# Antibody changes against ribosomal protein uL29

An arginine flanked by lysines and glutamates stands out on a helix of the target, large ribosomal subunit protein uL29 from an unclassified Candidatus Peregrinibacteria. All structures and binding outcomes here are computed, and none has been measured.

Target: MLSSQEIKQVESKELLREVEKVKQELDQLVLQNSVGQLKETSKIRQNKHYLARLLTESNRRKNQNLNPK

Starting antibody Fv: VH: EVQLVESGGGLVQPDGSLRLSCAVSGYSNIGKIELNWIRQTPGKGLEWVASVIFGDIEDYNPSVKGRITISRDGSKNTFYLQMNSLRAEDTAVYYCAKATRFIFSDVFDVWGQGTLVTVSS VL: DIQLTQSPSSLSASVGDRVTITCRASKSNSSSFVKRLNWYQQKPGRAPKLLIYAANNLESGVPSRFSGSGSGTDFTLTISSLQPEDFATYYCQQSRGWSYTFGQGTKVEIK

In silico complex, binder last:
Amino acid sequence: MLSSQEIKQVESKELLREVEKVKQELDQLVLQNSVGQLKETSKIRQNKHYLARLLTESNRRKNQNLNPK
Amino acid sequence: EVQLVESGGGLVQPDGSLRLSCAVSGYSNIGKIELNWIRQTPGKGLEWVASVIFGDIEDYNPSVKGRITISRDGSKNTFYLQMNSLRAEDTAVYYCAKATRFIFSDVFDVWGQGTLVTVSS
Amino acid sequence: DIQLTQSPSSLSASVGDRVTITCRASKSNSSSFVKRLNWYQQKPGRAPKLLIYAANNLESGVPSRFSGSGSGTDFTLTISSLQPEDFATYYCQQSRGWSYTFGQGTKVEIK
């Protein structure tokens, strides 16, 4: 996972890339859990928290584009 | 089962152009996969060239920026690598590879067999 | 930019030997909780095959004699008892989510 400081330094194109990749991993983890094949179930919560941090920064940047100052 | 097959390699002159294809089978919506082109030479080993992911997000190795374009055609389940202004250093076996994220790590879990591009000197 | 340097570049070993290959990143881009290094095996004339993902996770169908460890800048691939079919070149690969880099490879030759 990227740290909060690393997330703020990532270029917007690469931030979008990370968001989509974390969504894919979450989908896989949820599927594995639903068939009883997920050994580390805490990975779902960790990924959800990470995704929330990524989206917070993504939304912050969108708001800066709407309110440039 | 996802399978990838490269085609379009061959001999090309310096400054020439070539289009590589990566046909995808066993997956109905290629708009939902990350496809990468990776090339290999005996002297430099494996080198990532380009990727395309969801919503047409494209990224390129700086060494090929401006000369190489990755694209996809969902109607043909095919990805492309357009290579222009080719140089001797572009001589390599070109693989397409599907990337998947496992535990915060992006892996290349499916590879094609490769297609050889030779840029004559 | 992250460069991956493998050691050794090649090695020769006997069946049954323990083999260790190292991969070193030019700088640490990982937090202590994120392991983004993968290992591939490649035999002549074939595409690379995933062995280890996220530093220490064994891919399905890979023999248990293969293991990975490390974090930060220093990673290892270990083959606990080398078999004749393990003659190959091994690559580490970094996955940070915005770029991909490979190590230069380690050729394993069996005596």

H: and L: mark the binder's heavy and light chains, and target residues have no prefix. Numbering runs sequentially along each chain, following no antibody scheme. Each variant is compared with the baseline, the best design up to that point.

## H:F54L/H:F102I/H:I103D

Q: The starting design has no reliable pose, so its contacts are unknown. What happens when H:F54 in CDR-H2 becomes leucine, and H:F102 and H:I103 in CDR-H3 become isoleucine and aspartate?

A: Predicted binding is improved, and this becomes the baseline. H:L54 rests against Q24, H:I102 grazes E25, and H:D103 forms a backbone hydrogen bond with E25. Less greasy bulk may suit this polar surface, but no single change can be credited.

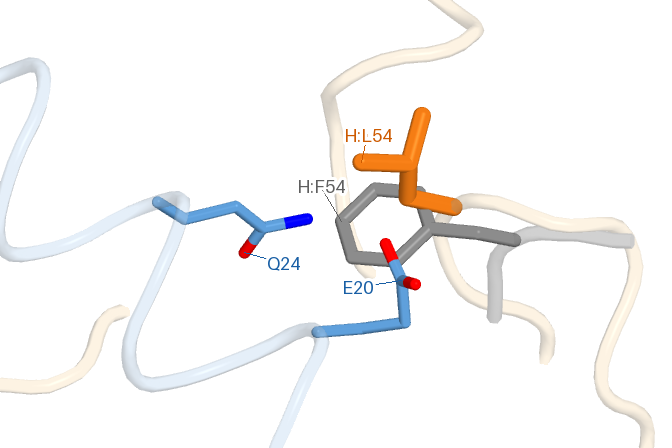
H:F54L near target E20 and Q24, with the old side chain gray, the new one orange and target residues blue. Each close-up shows one of several predicted models, with close polar atoms joined by dashes; the text follows the consensus of the predictions, so the two can differ.

## H:I33L/H:D59S/L:S31E

Q: H:I33 in CDR-H1 has no lasting target contact, H:D59 in CDR-H2 forms salt bridges with K13 and R17, and L:S31 in CDR-L1 brushes M1 and E6. How does replacing all three fare?

A: The modelled interaction gets stronger, and all three are kept. H:L33 still makes no lasting contact, H:S59 only skims R17, and L:E31 brushes S3 and Q5. Elsewhere, H:F104 now packs against Q46 and L:W98 against V10. The salt bridges appear dispensable, though each change's share is unknown.

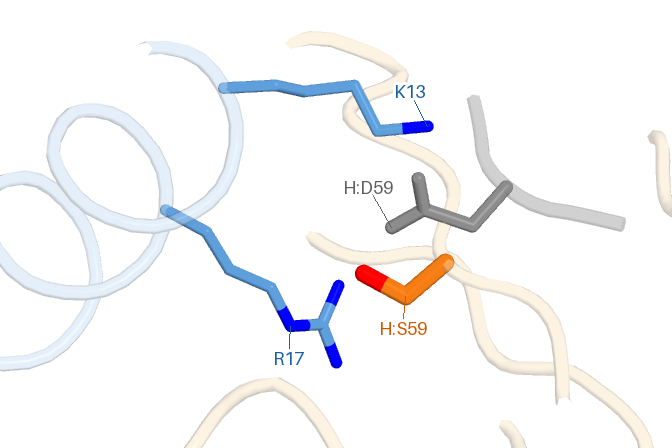
H:D59S beside target K13 and R17.

## H:E34K

Q: H:E34 in CDR-H1 forms salt bridges with both R17 and K21. What does reversing its charge do?

A: Predicted binding is sharply reduced, so glutamate stays. The variant has no dependable pose. Lysine probably replaces two attractions with repulsion from the same basic pair.

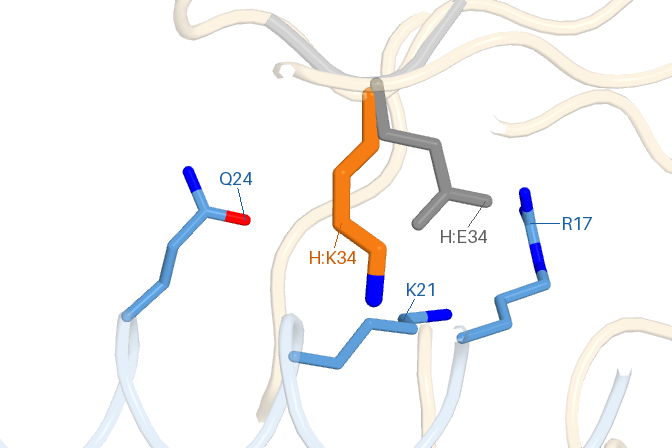
H:E34K overlaid on the baseline pose, with target R17, K21 and Q24.

## H:E58T

Q: H:E58 in CDR-H2 has a backbone hydrogen bond with K13. How does threonine compare?

A: The change is predicted to be helpful and joins the baseline. H:T58 keeps the backbone bond and adds another hydrogen bond to K13, while H:D103 loses its backbone bond with E25. The short hydroxyl side chain may meet K13 more readily than the long glutamate.

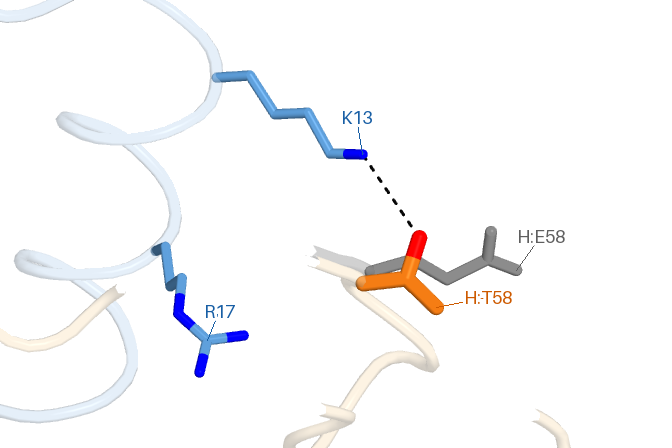
H:E58T with target K13 and R17.

## L:W98Y

Q: L:W98 in CDR-L3 lies against L2, V10, E14 and R17. What follows from swapping one aromatic ring for another?

A: The modelled interaction gets weaker, and tryptophan is retained. L:Y98 packs only against E14. L:F33 picks up L2, but backbone hydrogen bonds from H:I57 to R17 and L:G97 to K21 disappear. A single ring likely cannot span the surface that tryptophan covers.

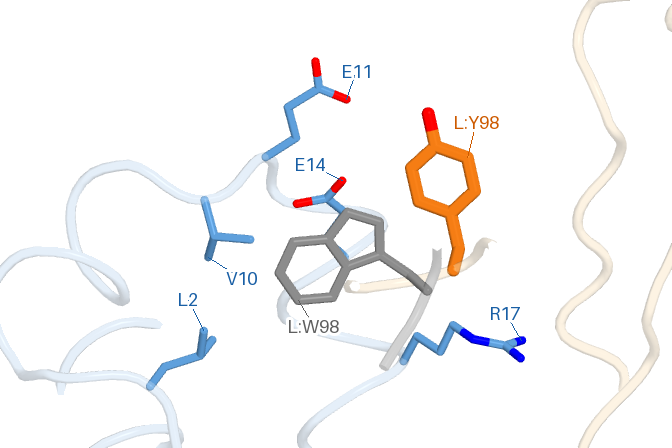
L:W98Y among target L2, V10, E11, E14 and R17.

## H:S105V

Q: H:S105 in CDR-H3 has no persistent contact with the target. What is the effect of valine?

A: Predicted binding is essentially unchanged, and the baseline keeps serine. Valine makes no persistent contact either, so its extra hydrophobic surface presumably finds nothing on the target to cover.

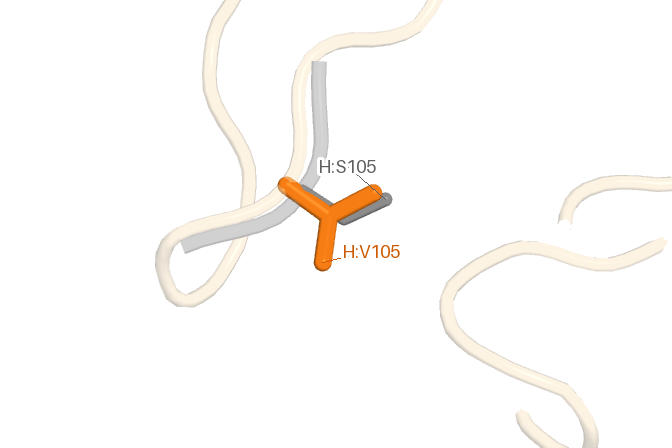
H:S105V, with no target residue near enough to draw.

## H:S59N

Q: H:S59 lightly touches E14 and R17. How does the longer asparagine fare?

A: Predicted binding is improved, making this the baseline. H:N59 hydrogen-bonds to K13, which its amide probably reaches better than serine can. H:I57 now packs against K13, H:I53 shifts from K21 to E20, and H:A99 gains a backbone hydrogen bond with K21. H:S51 and H:I57 lose their hydrogen bonds with R17, so the gain may reflect a wider resettling.

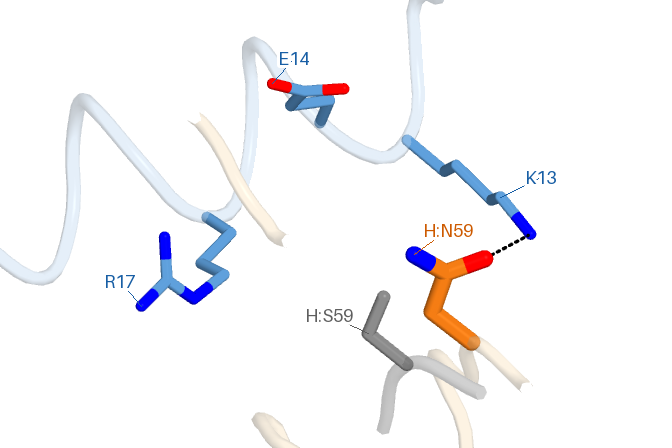
H:S59N beside target K13, E14 and R17.

## L:W98Y alongside H:N59

Q: L:W98 now lies against K13, E14 and R17 and has a backbone hydrogen bond with E14. What does tyrosine do in this setting?

A: It is again predicted to be harmful and is dropped. L:Y98 packs against V10 and E14, without the backbone bond or the packing on K13 and R17. Tryptophan's broad face seems better suited to these long side chains.

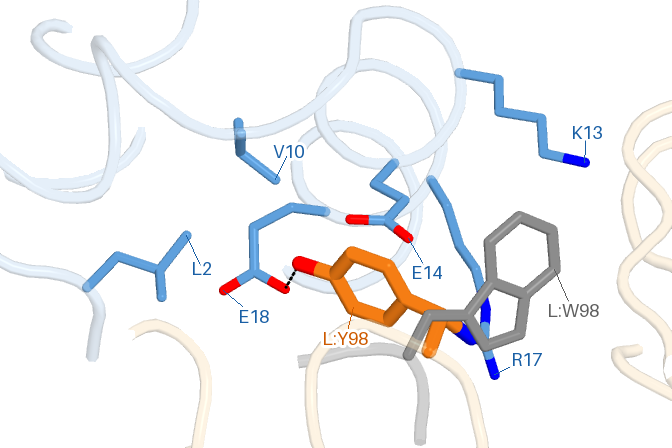
L:W98Y with target L2, V10, K13, E14, R17 and E18.

## H:I57W/H:T100D/L:G97N

Q: H:I57 in CDR-H2 rests on K13, H:T100 in CDR-H3 grazes K21, and L:G97 in CDR-L3 skims E14 and R17. What comes of tryptophan, aspartate and asparagine at these positions?

A: The modelled interaction gets much weaker, and none is kept. No reliable pose emerges. Crowding by tryptophan, the added charge or the loss of glycine's flexibility could each be responsible.

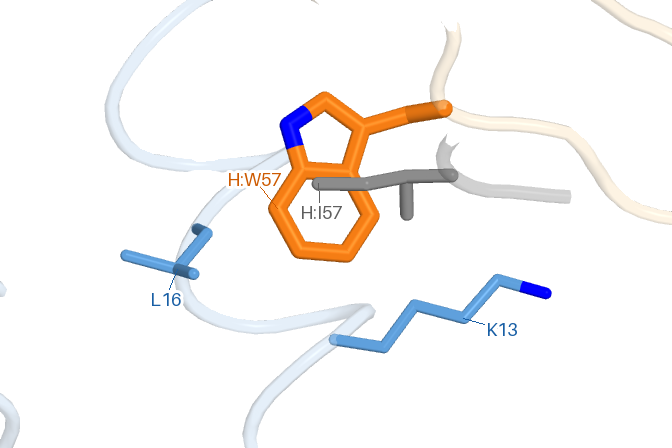
H:I57W near target K13 and L16.

## H:F104Y

Q: H:F104 in CDR-H3 packs against M1 and N47. What does adding a hydroxyl do?

A: The change is predicted to be harmless but brings no clear gain, so phenylalanine remains. H:Y104 keeps both contacts and adds a hydrogen bond to N47. That bond may merely repay the cost of taking the hydroxyl out of water.

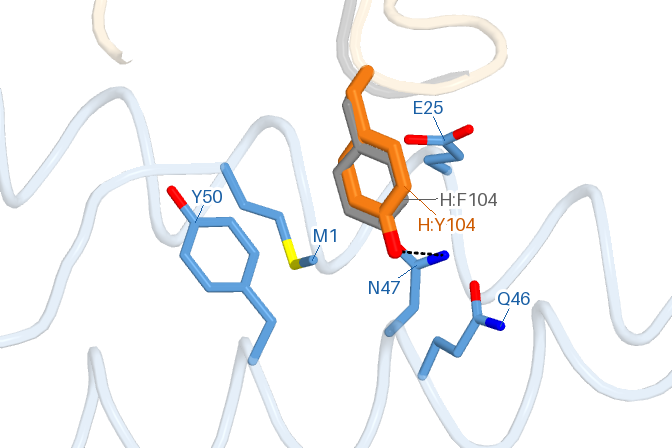
H:F104Y with target M1, E25, Q46, N47 and Y50.

## H:N59S/H:T100N/L:W98Y

Q: H:N59 hydrogen-bonds to K13, H:T100 grazes K21, and L:W98 covers K13, E14 and R17. How do serine, asparagine and tyrosine fare together?

A: Predicted binding is greatly reduced, and the baseline stands. H:S59 only brushes R17, L:Y98 packs only against E14, and H:N100 hydrogen-bonds to Q28. H:S51 and H:I57 regain contact with R17, but H:D106 loses its salt bridge there and H:A99 its bond with K21. The serine and tyrosine each fare worse in single comparisons, so both probably contribute, while the effect of H:T100N is unresolved.

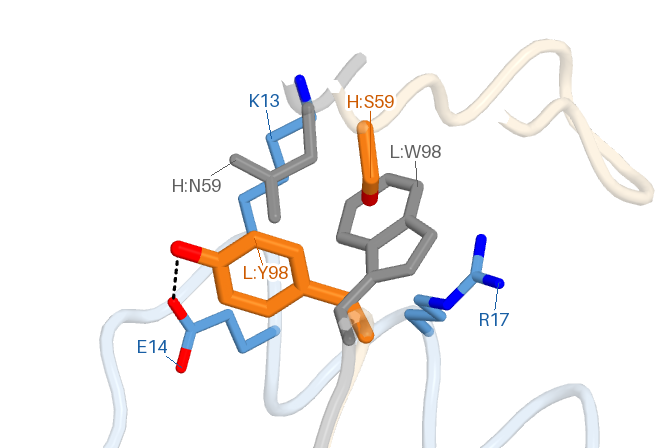
L:W98Y and H:N59S with target K13, E14 and R17.

## L:R36S

Q: L:R36 in CDR-L1 makes only slight contact with M1. What happens when it shrinks to serine?

A: The modelled interaction gets weaker, so arginine stays. L:S36 has no lasting target contact. H:N59 loses its hydrogen bond to K13, while H:I53 gains packing on K21 and H:F104 on Q46. The slight M1 contact hardly explains this result, and arginine may act indirectly by supporting the pose.

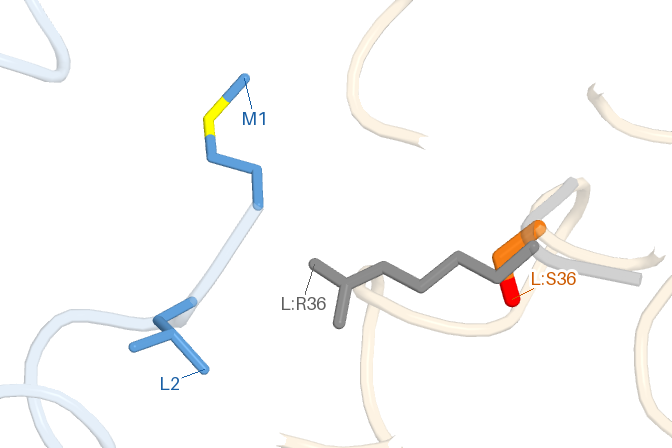
L:R36S near target M1 and L2.

## H:E34I

Q: H:E34 still pairs with R17 and K21. How does an uncharged, branched side chain compare?

A: Isoleucine is predicted to be very harmful and is discarded. No dependable pose is found. Since lysine fares similarly, losing the acid's salt bridges is the likely common cause, even without added repulsion.

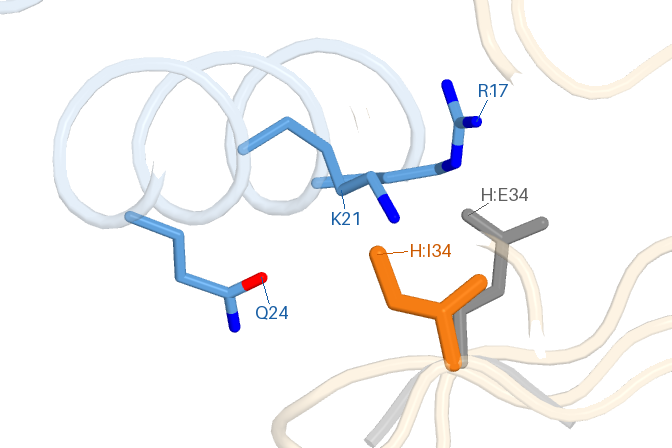
H:E34I placed on the baseline pose, with target R17, K21 and Q24.

## H:I102G

Q: H:I102 makes just a glancing contact with E25. What does removing its side chain do?

A: Predicted binding is steeply reduced, and isoleucine is kept. The variant lacks a reliable pose. So small a contact does not account for this, but glycine may loosen CDR-H3 and unsettle its neighbours.

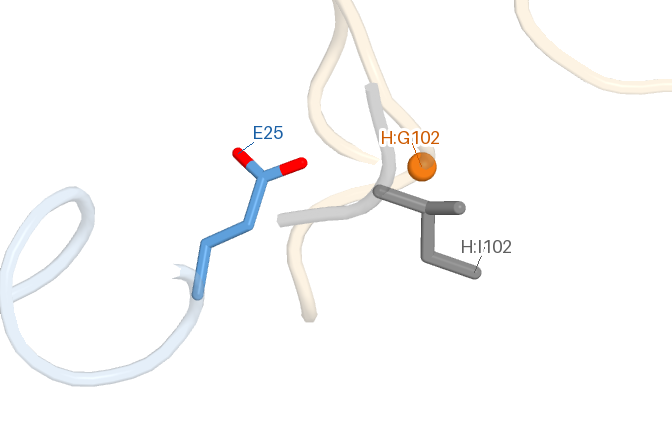
H:I102G overlaid on the baseline pose, near target E25.

## H:N59D

Q: H:N59 hydrogen-bonds to K13, with R17 nearby. What happens with the similarly sized but negative aspartate?

A: The modelled interaction gets far weaker, leaving asparagine in place. H:D59 forms salt bridges with K13 and R17, and H:D106 gains one with K21. However, H:I57 comes off K13, H:A99 loses its bond with K21, and the like-charge approach of H:R101 moves from R17 to K21. Aspartate may draw the basic side chains into a poorer arrangement, consistent with the earlier gain when it is replaced alongside two other residues.

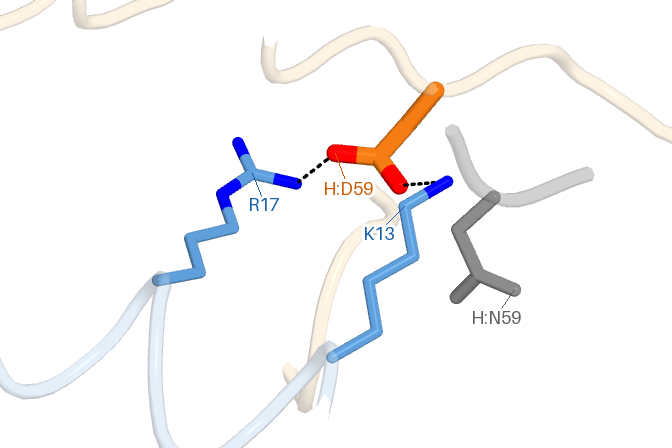
H:N59D beside target K13 and R17.

## H:R101K/H:I102Y/H:D103P

Q: In CDR-H3, H:R101 forms a salt bridge with E18, packs against K21 and E25, and sits near the like-charged R17. H:I102 grazes E25. H:D103 pairs with K43 and has a backbone hydrogen bond with E25 despite their shared charge. What do lysine, tyrosine and proline do here?

A: Predicted binding is drastically reduced, and the baseline holds. No trustworthy pose remains. Proline removes an acid and a backbone NH, lysine lacks arginine's flat head, and tyrosine adds bulk, but these possible causes cannot be separated.

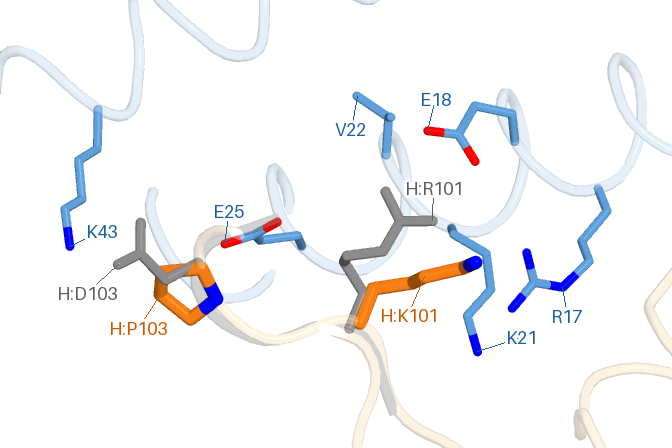
H:R101K and H:D103P placed on the baseline pose, with target R17, E18, K21, V22, E25 and K43.

## What this target wants

The best design is the baseline reached with H:S59N, which differs from the start by H:I33L/H:F54L/H:E58T/H:D59N/H:F102I/H:I103D/L:S31E. Its predicted binding is greatly improved, although confidence in the interface is only moderate.

Final design: VH: EVQLVESGGGLVQPDGSLRLSCAVSGYSNIGKLELNWIRQTPGKGLEWVASVILGDITNYNPSVKGRITISRDGSKNTFYLQMNSLRAEDTAVYYCAKATRIDFSDVFDVWGQGTLVTVSS VL: DIQLTQSPSSLSASVGDRVTITCRASKSNSESFVKRLNWYQQKPGRAPKLLIYAANNLESGVPSRFSGSGSGTDFTLTISSLQPEDFATYYCQQSRGWSYTFGQGTKVEIK

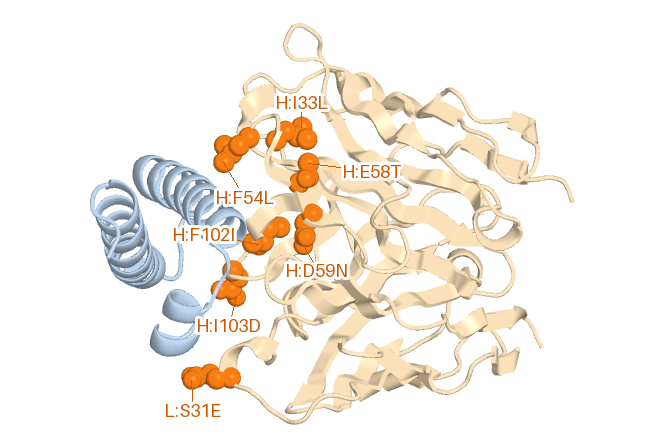
The whole final complex, with the target pale blue, the binder pale orange and side chains that differ from the start as orange spheres.

The predictions favor an acid at H:34 to pair with R17 and K21. R17 also meets H:D106 and L:Y100, though neither is varied. Near K13 they favor neutral hydrogen-bonding side chains, H:T58 and H:N59, and the broad ring of L:W98 across K13, E14 and R17.

Aliphatic H:I53, H:L54 and H:I57 cover the stretch from K13 to E20, while H:R101 and H:D103 pair with E18 and K43, although no variant isolates their contributions. H:104 accepts phenylalanine or tyrosine against M1 and N47, and H:105 accepts serine or valine.

The predictions disfavor lysine or isoleucine at H:34, aspartate at H:59 and tyrosine at L:98. They also argue against trimming H:I102 or L:R36 merely because their contacts are slight. An extra salt bridge or hydrogen bond does not by itself mean stronger predicted binding.